Researcher: Which surface of the target does this minibinder cover?

Modeller: Mostly strands, with adjoining loops and some helix, on a nuclear transport factor 2 family protein from Pseudomonadota. Every structure and outcome here is computed, a plausible guess rather than a measurement.

Researcher: The target sequence is: MNQKQDVLNCEERLRAAMVAGDVETLSELIEDDLVFTGPMGDVTTKTEDLEAHRSRTLQIQQLDLFETALHPVHGFIVAMTKAKLEATYDQHPVSGIFAYTRLWHKGAQGWRVAAGHCSRIGDL

The 87-residue binder starts as: SLYPMSKESVENMVGAVISAVKRDVARGEGGDPGELRRLIRKAERLLRAIRAARTDDETQDVLRRLMRLLARFPRYRRIFRIFYFPR

Computed backbone of the complex, before any changes:
């Protein structure tokens, strides 16, 4: 499907931008009013997410996507992606296997993540 | 294990908190230095506790204790977000 392929390409663009710390590309792929929730009920905004990358406090060495399922839901595509992560935060190792759910919406400027959630599902 | 964090991950997170608070104290940032030094001492106790942990239940207990400790410190709670879902 054309839209599914677009979202798969966007998931790869997001992965590459995170590894590169490419804040400009990250900003293009994320809605300004993003709601991204974590497993402890915390919410991260677009500004907070970008600042970790901009400051280089979070540095991702490896992010390997190994399962992606796409579910169209009236005007959106839900991407369910699993990833193996190796990173550092302020020189402390961060690693694991994570499951992401991202709600992708196509607007005038292309596909952007409107909402998301992430759960840690294992260790490397 | 399907736990949200392994013992190693919890240890690394406690270490990151300690490092961040120590850096702020050295730079005169992050708030009252006496309060921050107390935070460091409490976090260092948690570091010893996670190093001594032998079960998943003990690991989860240290994680919960760290969360309670940082409830009043939003500046350092941000580290939890990075370790839970690095984007």
């Amino acid at each position: 499907m054309n839209q599914k392929q677009d979202v798969l390409n966007c998931e790869e663009r997001l992965r590459a931008a995170m590894v590169a710390g490419d804040v400009e590309t990250l900003s293009e792929l994320i809605e300004d009013d993003l709601v991204f929730t974590g497993p402890m009920g915390d919410v991260t905004t677009k500004t907070e997410d970008l600042e970790a990358h901009r400051s280089r406090t979070l540095q991702i060495q490896q992010l390997d996507l190994f399962e992606t399922a796409l579910h169209p839901v009236h005007g959106f595509i839900v991407a369910m992606t699993k990833a193996k992560l190796e990173a550092t935060y302020d020189q402390h190792p961060v690693s694991g296997i994570f499951a992401y759910t991202r709600l992708w919406h196509k607007g005038a400027q292309g596909w952007r993540v409107a909402a998301g959630h992430c759960s840690r599902i294992g260790d490397l | 294990s399907l736990y949200p964090m392994s013992k190693e991950s919890v240890e690394n997170m406690v270490g990151a908190v300690i490092s961040a608070v120590k850096r702020d104290v050295a730079r005169g940032e992050g708030g009252d230095p006496g309060e921050l030094r107390r935070l460091i001492r409490k976090a260092e106790r948690l570091l010893r506790a996670i190093r001594a942990a032998r079960t998943d239940d003990e690991t989860q207990d240290v994680l919960r204790r760290l969360m309670r400790l940082l409830a009043r410190f939003p500046r350092y709670r941000r580290i939890f977000r990075i370790f839970y879902f690095p984007r």

What does F to E at position 83, in the binder's fourth helix, do?

Modeller: This mutant scores below the start, which remains the parent sequence, the best so far and the basis for the next edit. Neither has a reliable placement on the target, so contacts cannot explain the difference.

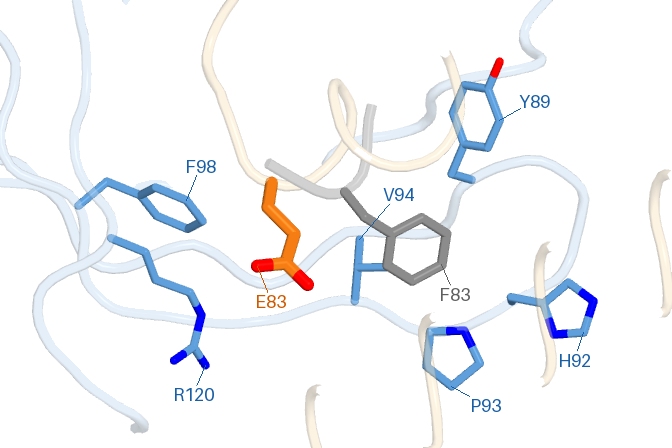
F to E at position 83 near target Y89, H92, P93 and V94, with the old side chain gray, the new one orange and target residues blue. Only one of the repeated predictions is pictured each time, with dashes for its possible hydrogen bonds; the discussion ignores those that don't recur across predictions.

Researcher: And F to L at position 80, in the same helix?

Modeller: The calculation favors it, and it becomes the parent sequence. The binder now takes a definite position, with L80 against target M40. A smaller hydrophobic side chain may fit more easily there.

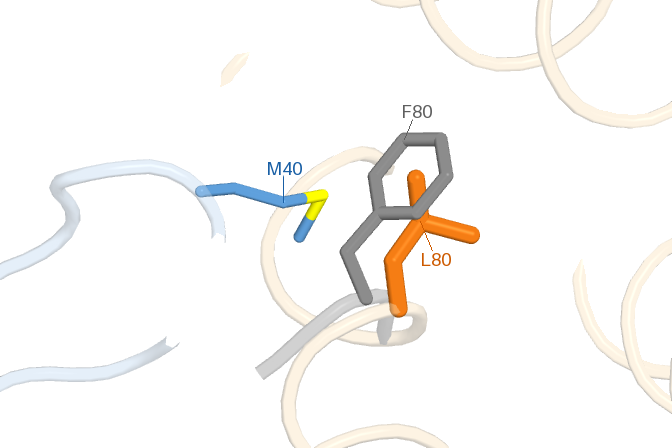
F to L at position 80, beside target M40.

Researcher: What about F to W at position 83?

Modeller: Predicted binding is far stronger, and the edit is kept. F83 touches only target V94, whereas W83 lies against Y89, H92, P93 and V94 and hydrogen-bonds to the P93 backbone. Its own backbone bonds to target R120. Binder I82 also gains V94, though L80 leaves M40. Tryptophan's broad ring and NH donor seem well matched to this patch.

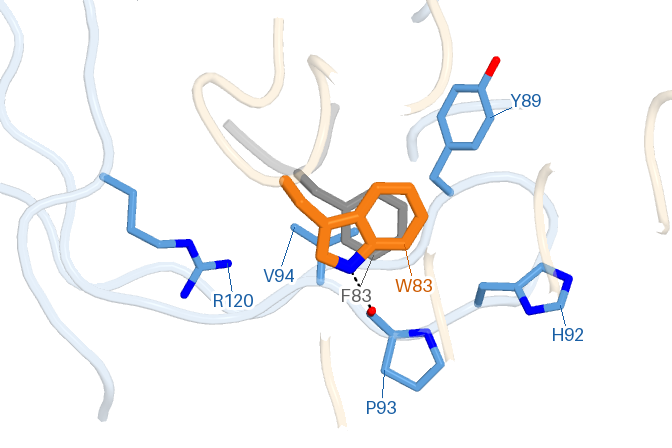
F to W at position 83, with target Y89, H92, P93, V94 and R120.

Researcher: R to Q at position 87, the binder's C-terminus?

Modeller: It scores above the parent sequence and replaces it. Both side chains contact target F36 and D49. Arginine forms a salt bridge with D49 but sits near the target's positive R102. Glutamine probably relieves that repulsion, and its backbone hydrogen-bonds to target H53.

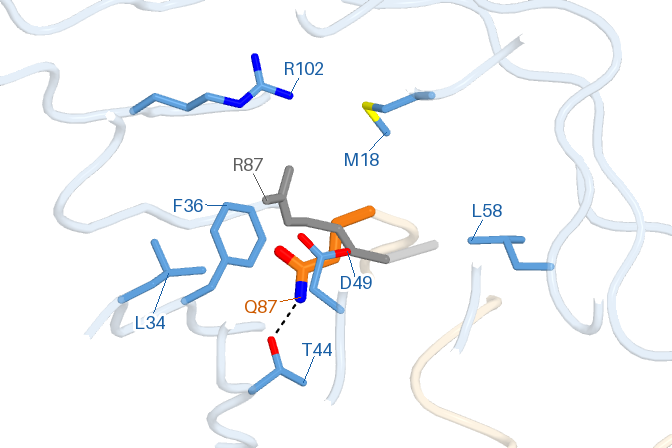
R to Q at position 87, with target F36, D49 and R102.

Researcher: In the first helix, how does A to N at position 16 fare?

Modeller: It is strongly disfavored by the calculation and dropped. A16 rests against target H92, while the mutant has no dependable placement. There may be little room here.

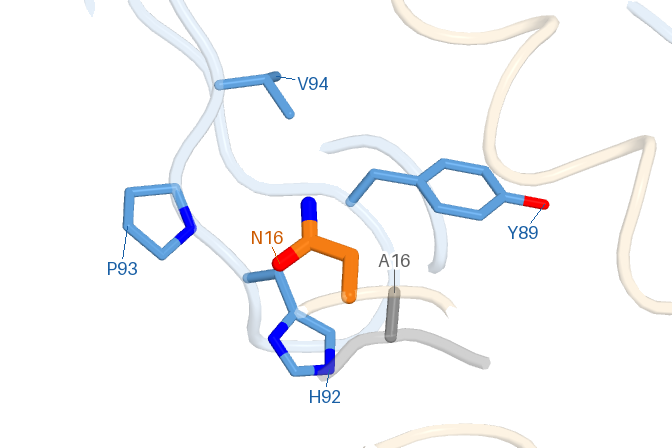
A to N at position 16, near target Y89 and H92.

Researcher: And A to R at position 16?

Modeller: That scores far below the parent sequence too. The pose becomes uncertain, consistent with a spot beside target H92 that suits a small side chain.

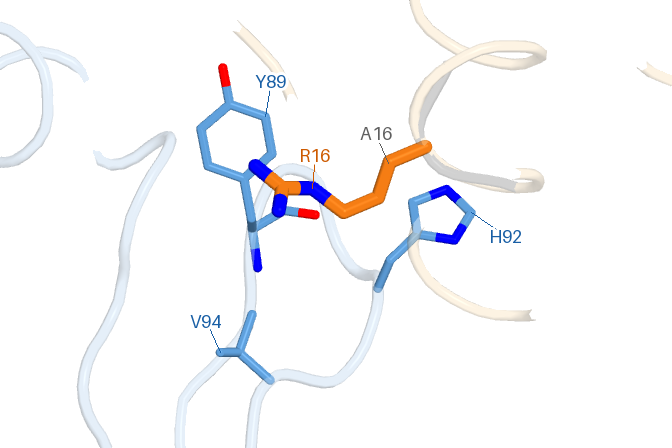
A to R at position 16, overlaid on the parent's pose near target Y89, H92 and V94.

Researcher: N to W at position 12?

Modeller: Predicted binding is much weaker, so asparagine stays. From the first helix, N12 touches target P93 and hydrogen-bonds to its backbone. The mutant cannot be placed reliably, perhaps because a bulky ring cannot reproduce that close polar contact.

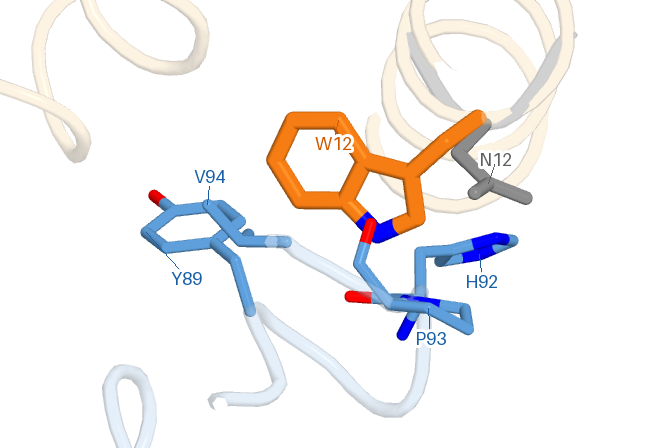
N to W at position 12, overlaid on the parent's pose near target H92 and P93.

Researcher: Y to W at position 3, in the opening loop?

Modeller: It scores about level with the parent sequence and is not kept. Either ring lies against target R120 and I121. Tryptophan also reaches G122, with no evident benefit.

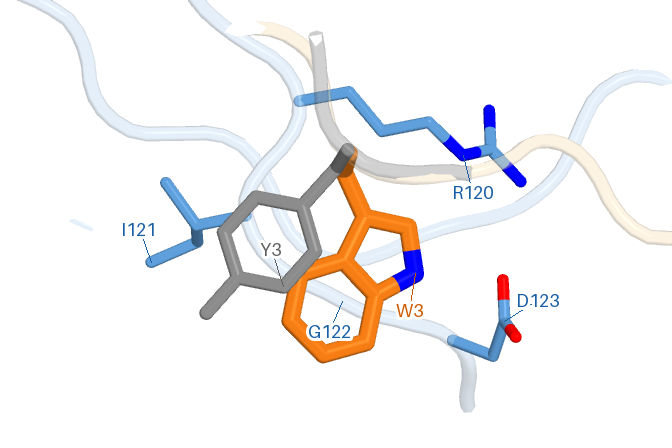
Y to W at position 3, with target R120, I121 and G122.

Researcher: R to V at position 23, in the first helix?

Modeller: The calculation strongly disfavors it, and arginine stays. R23 forms a salt bridge with target D90, which valine cannot make. The pose turns uncertain, suggesting that this charge pair helps anchor the helix.

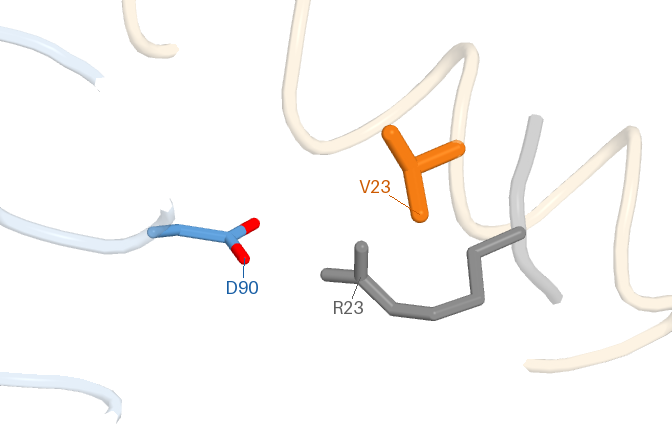
R to V at position 23, beside target D90.

Researcher: What about three together: N to L at position 12, W to M at position 83 and Q to T at position 87?

Modeller: The mutant scores far below the parent sequence and is discarded. Binder N12 and W83 both hydrogen-bond to target P93, and Q87 contacts target F36, D49 and H53. With all three replaced, no trustworthy pose emerges, and the blame cannot be divided.

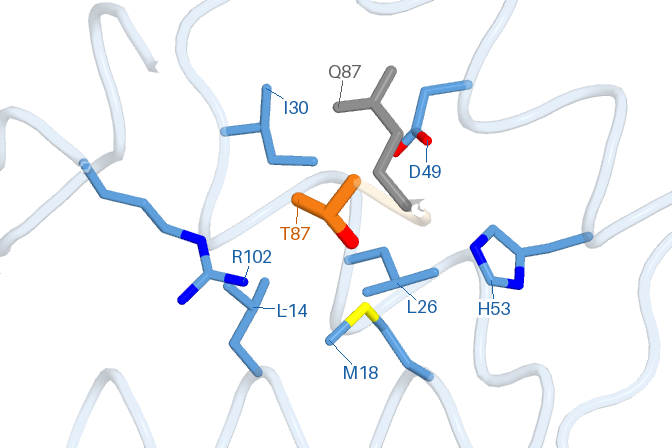
Q to T at position 87, with target D49, H53 and R102.

Researcher: S to N at position 6, in the opening loop?

Modeller: Predicted binding is stronger, and the edit carries forward. Serine only grazes target D123, while the longer asparagine hydrogen-bonds to it, which may explain the gain. Binder R77 also picks up target M40.

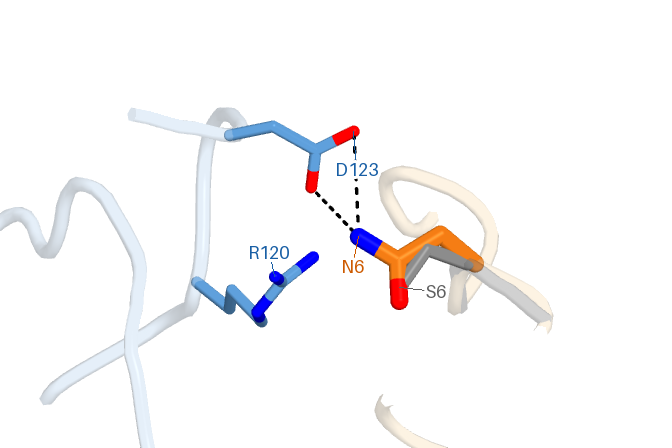
S to N at position 6, with target R120 and D123.

Researcher: And W to F at position 83, in this background?

Modeller: It scores far below the parent sequence, so tryptophan stays. Phenylalanine keeps target V94 but loses Y89, H92 and P93, including the hydrogen bond. Binder R78 also loses its links to target V43 and E48. New contacts elsewhere apparently do not compensate.

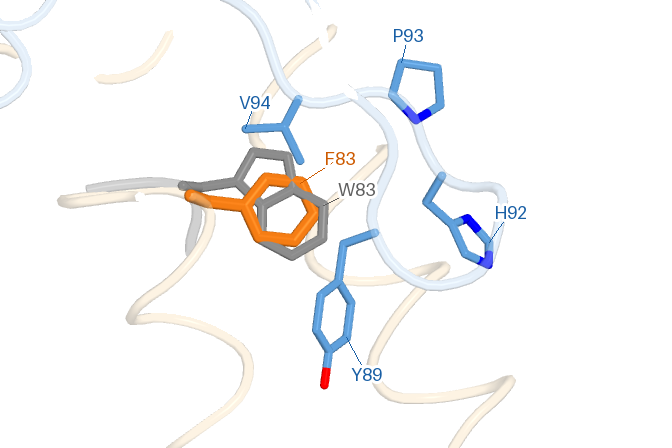
W to F at position 83, with target Y89, H92, P93 and V94.

Researcher: R to G at position 81?

Modeller: It is heavily disfavored by the calculation and set aside. R81 lies against target T44, whereas glycine just brushes M40, and binder R77 loses target M40 and D42. Besides removing a side chain, glycine may loosen the fourth helix.

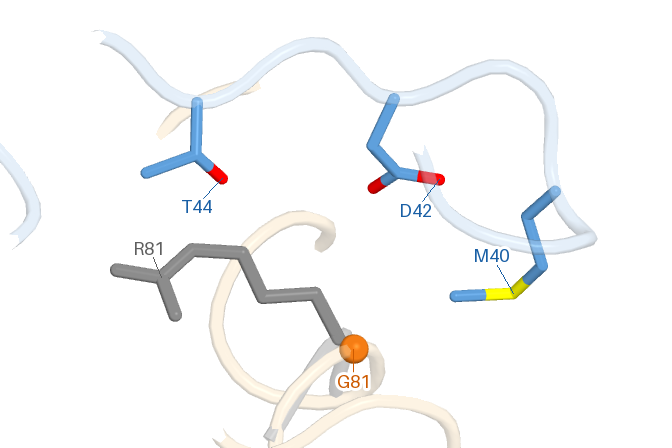
R to G at position 81, with target M40, D42 and T44.

Researcher: How about M to R at position 67, in the third helix, with R to A at position 78 and L to Y at position 80?

Modeller: Predicted binding is far weaker, and none is kept. Y80 sits more firmly on target M40, but R67 hardly reaches it, unlike M67. A78 gives up salt bridges to target D42 and E48 and a hydrogen bond to the V43 backbone. That loss is a plausible cause, though no edit is isolated.

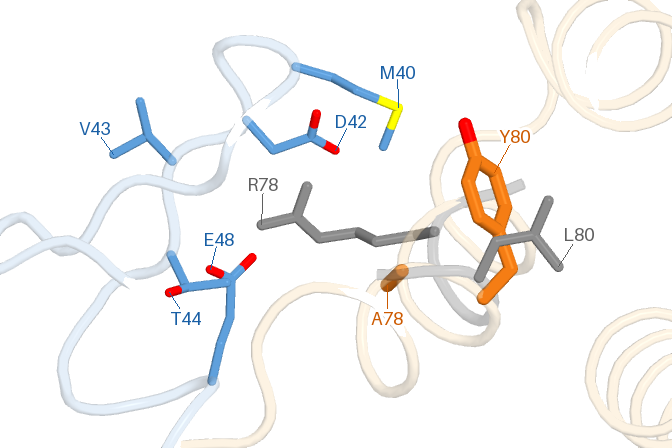
R to A at position 78 and L to Y at position 80, with target M40, D42, V43 and E48.

Researcher: W to Y at position 83?

Modeller: This scores far below the parent sequence, which stands. Tyrosine retains target P93 and V94, even the hydrogen bond, but loses Y89 and H92. The bond alone therefore seems insufficient without tryptophan's wider ring.

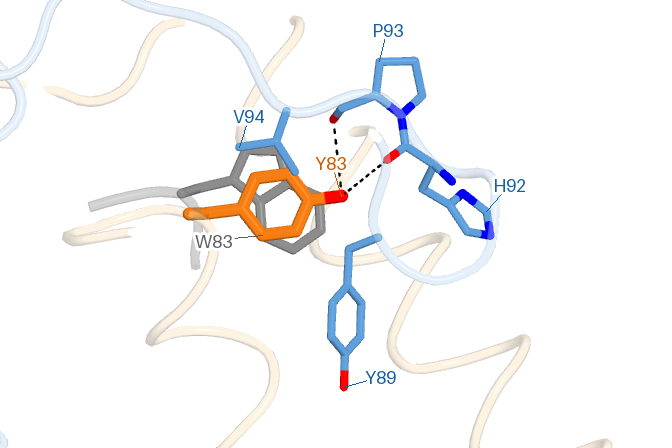
W to Y at position 83, with target Y89, H92, P93 and V94.

Researcher: What about S to T at position 19, I to Y at position 82 and F to A at position 85?

Modeller: The calculation favors the combination, and all three enter the parent sequence. T19 keeps serine's hydrogen bond to target H92. Y82, in the fourth helix, holds target Y89 and trades V94 for A52 and L58. In the tail, A85 retains only target C118, giving up phenylalanine's broad contact around F36 to P39. Tyrosine's reach may offset that, but no single edit can take the credit.

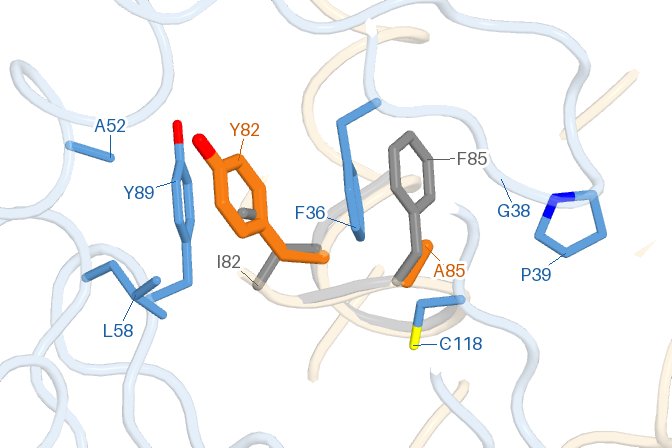
F to A at position 85 and I to Y at position 82, with target F36, P39, A52, L58, Y89 and C118.

Researcher: R to K at position 78?

Modeller: Predicted binding is essentially unchanged, and arginine stays. Lysine only skims target E48, losing both salt bridges and the V43 bond. However, binder R81 gains target T44 and a salt bridge to E48, which may compensate.

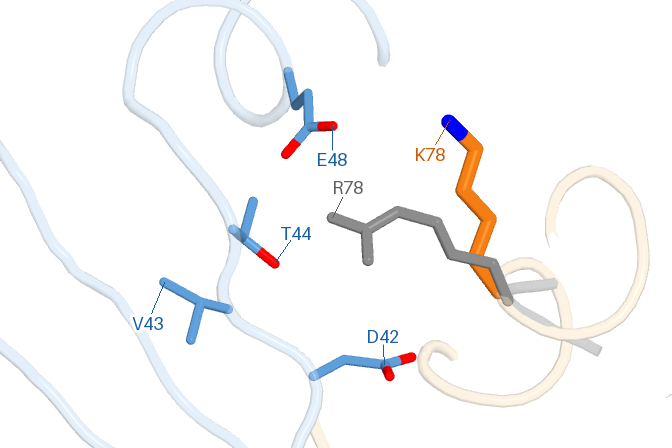
R to K at position 78, with target D42, V43, T44 and E48.

Researcher: Which design ranks highest overall?

Modeller: The one carrying N6, T19, L80, Y82, W83, A85 and Q87. It scores far above the start, with a confidently predicted interface: SLYPMNKESVENMVGAVITAVKRDVARGEGGDPGELRRLIRKAERLLRAIRAARTDDETQDVLRRLMRLLARFPRYRRILRYWYAPQ

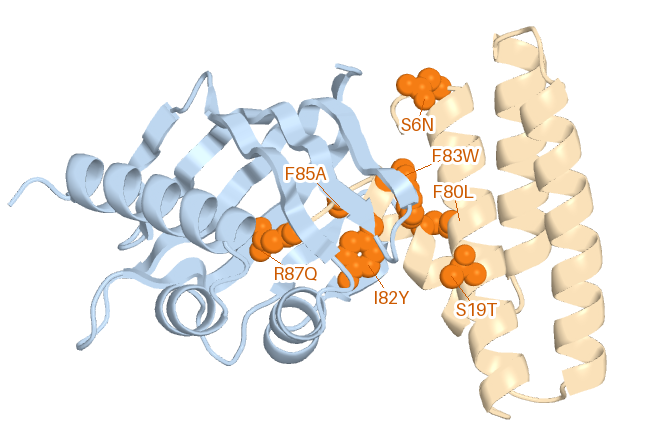
The whole final complex, with the target pale blue, the binder pale orange and side chains that differ from the start as orange spheres.

Researcher: So what does this target want from a binder?

Modeller: The predictions most clearly favor tryptophan at binder position 83, covering target Y89, H92, P93 and V94. Along the first helix, they favor asparagine at 12 for the target's P93 backbone, a small residue at 16 against H92, and arginine at 23 opposite D90. They also prefer neutral amides at 6 and 87, near target D123 and R102 respectively, and leucine over phenylalanine at 80, beside target M40. Binder T19, Y82 and A85 are favored as a set, and position 78 accepts either arginine or lysine.

The predictions disfavor smaller rings at 83, bulk at 12 or 16, valine in place of the charge at 23, and glycine at 81.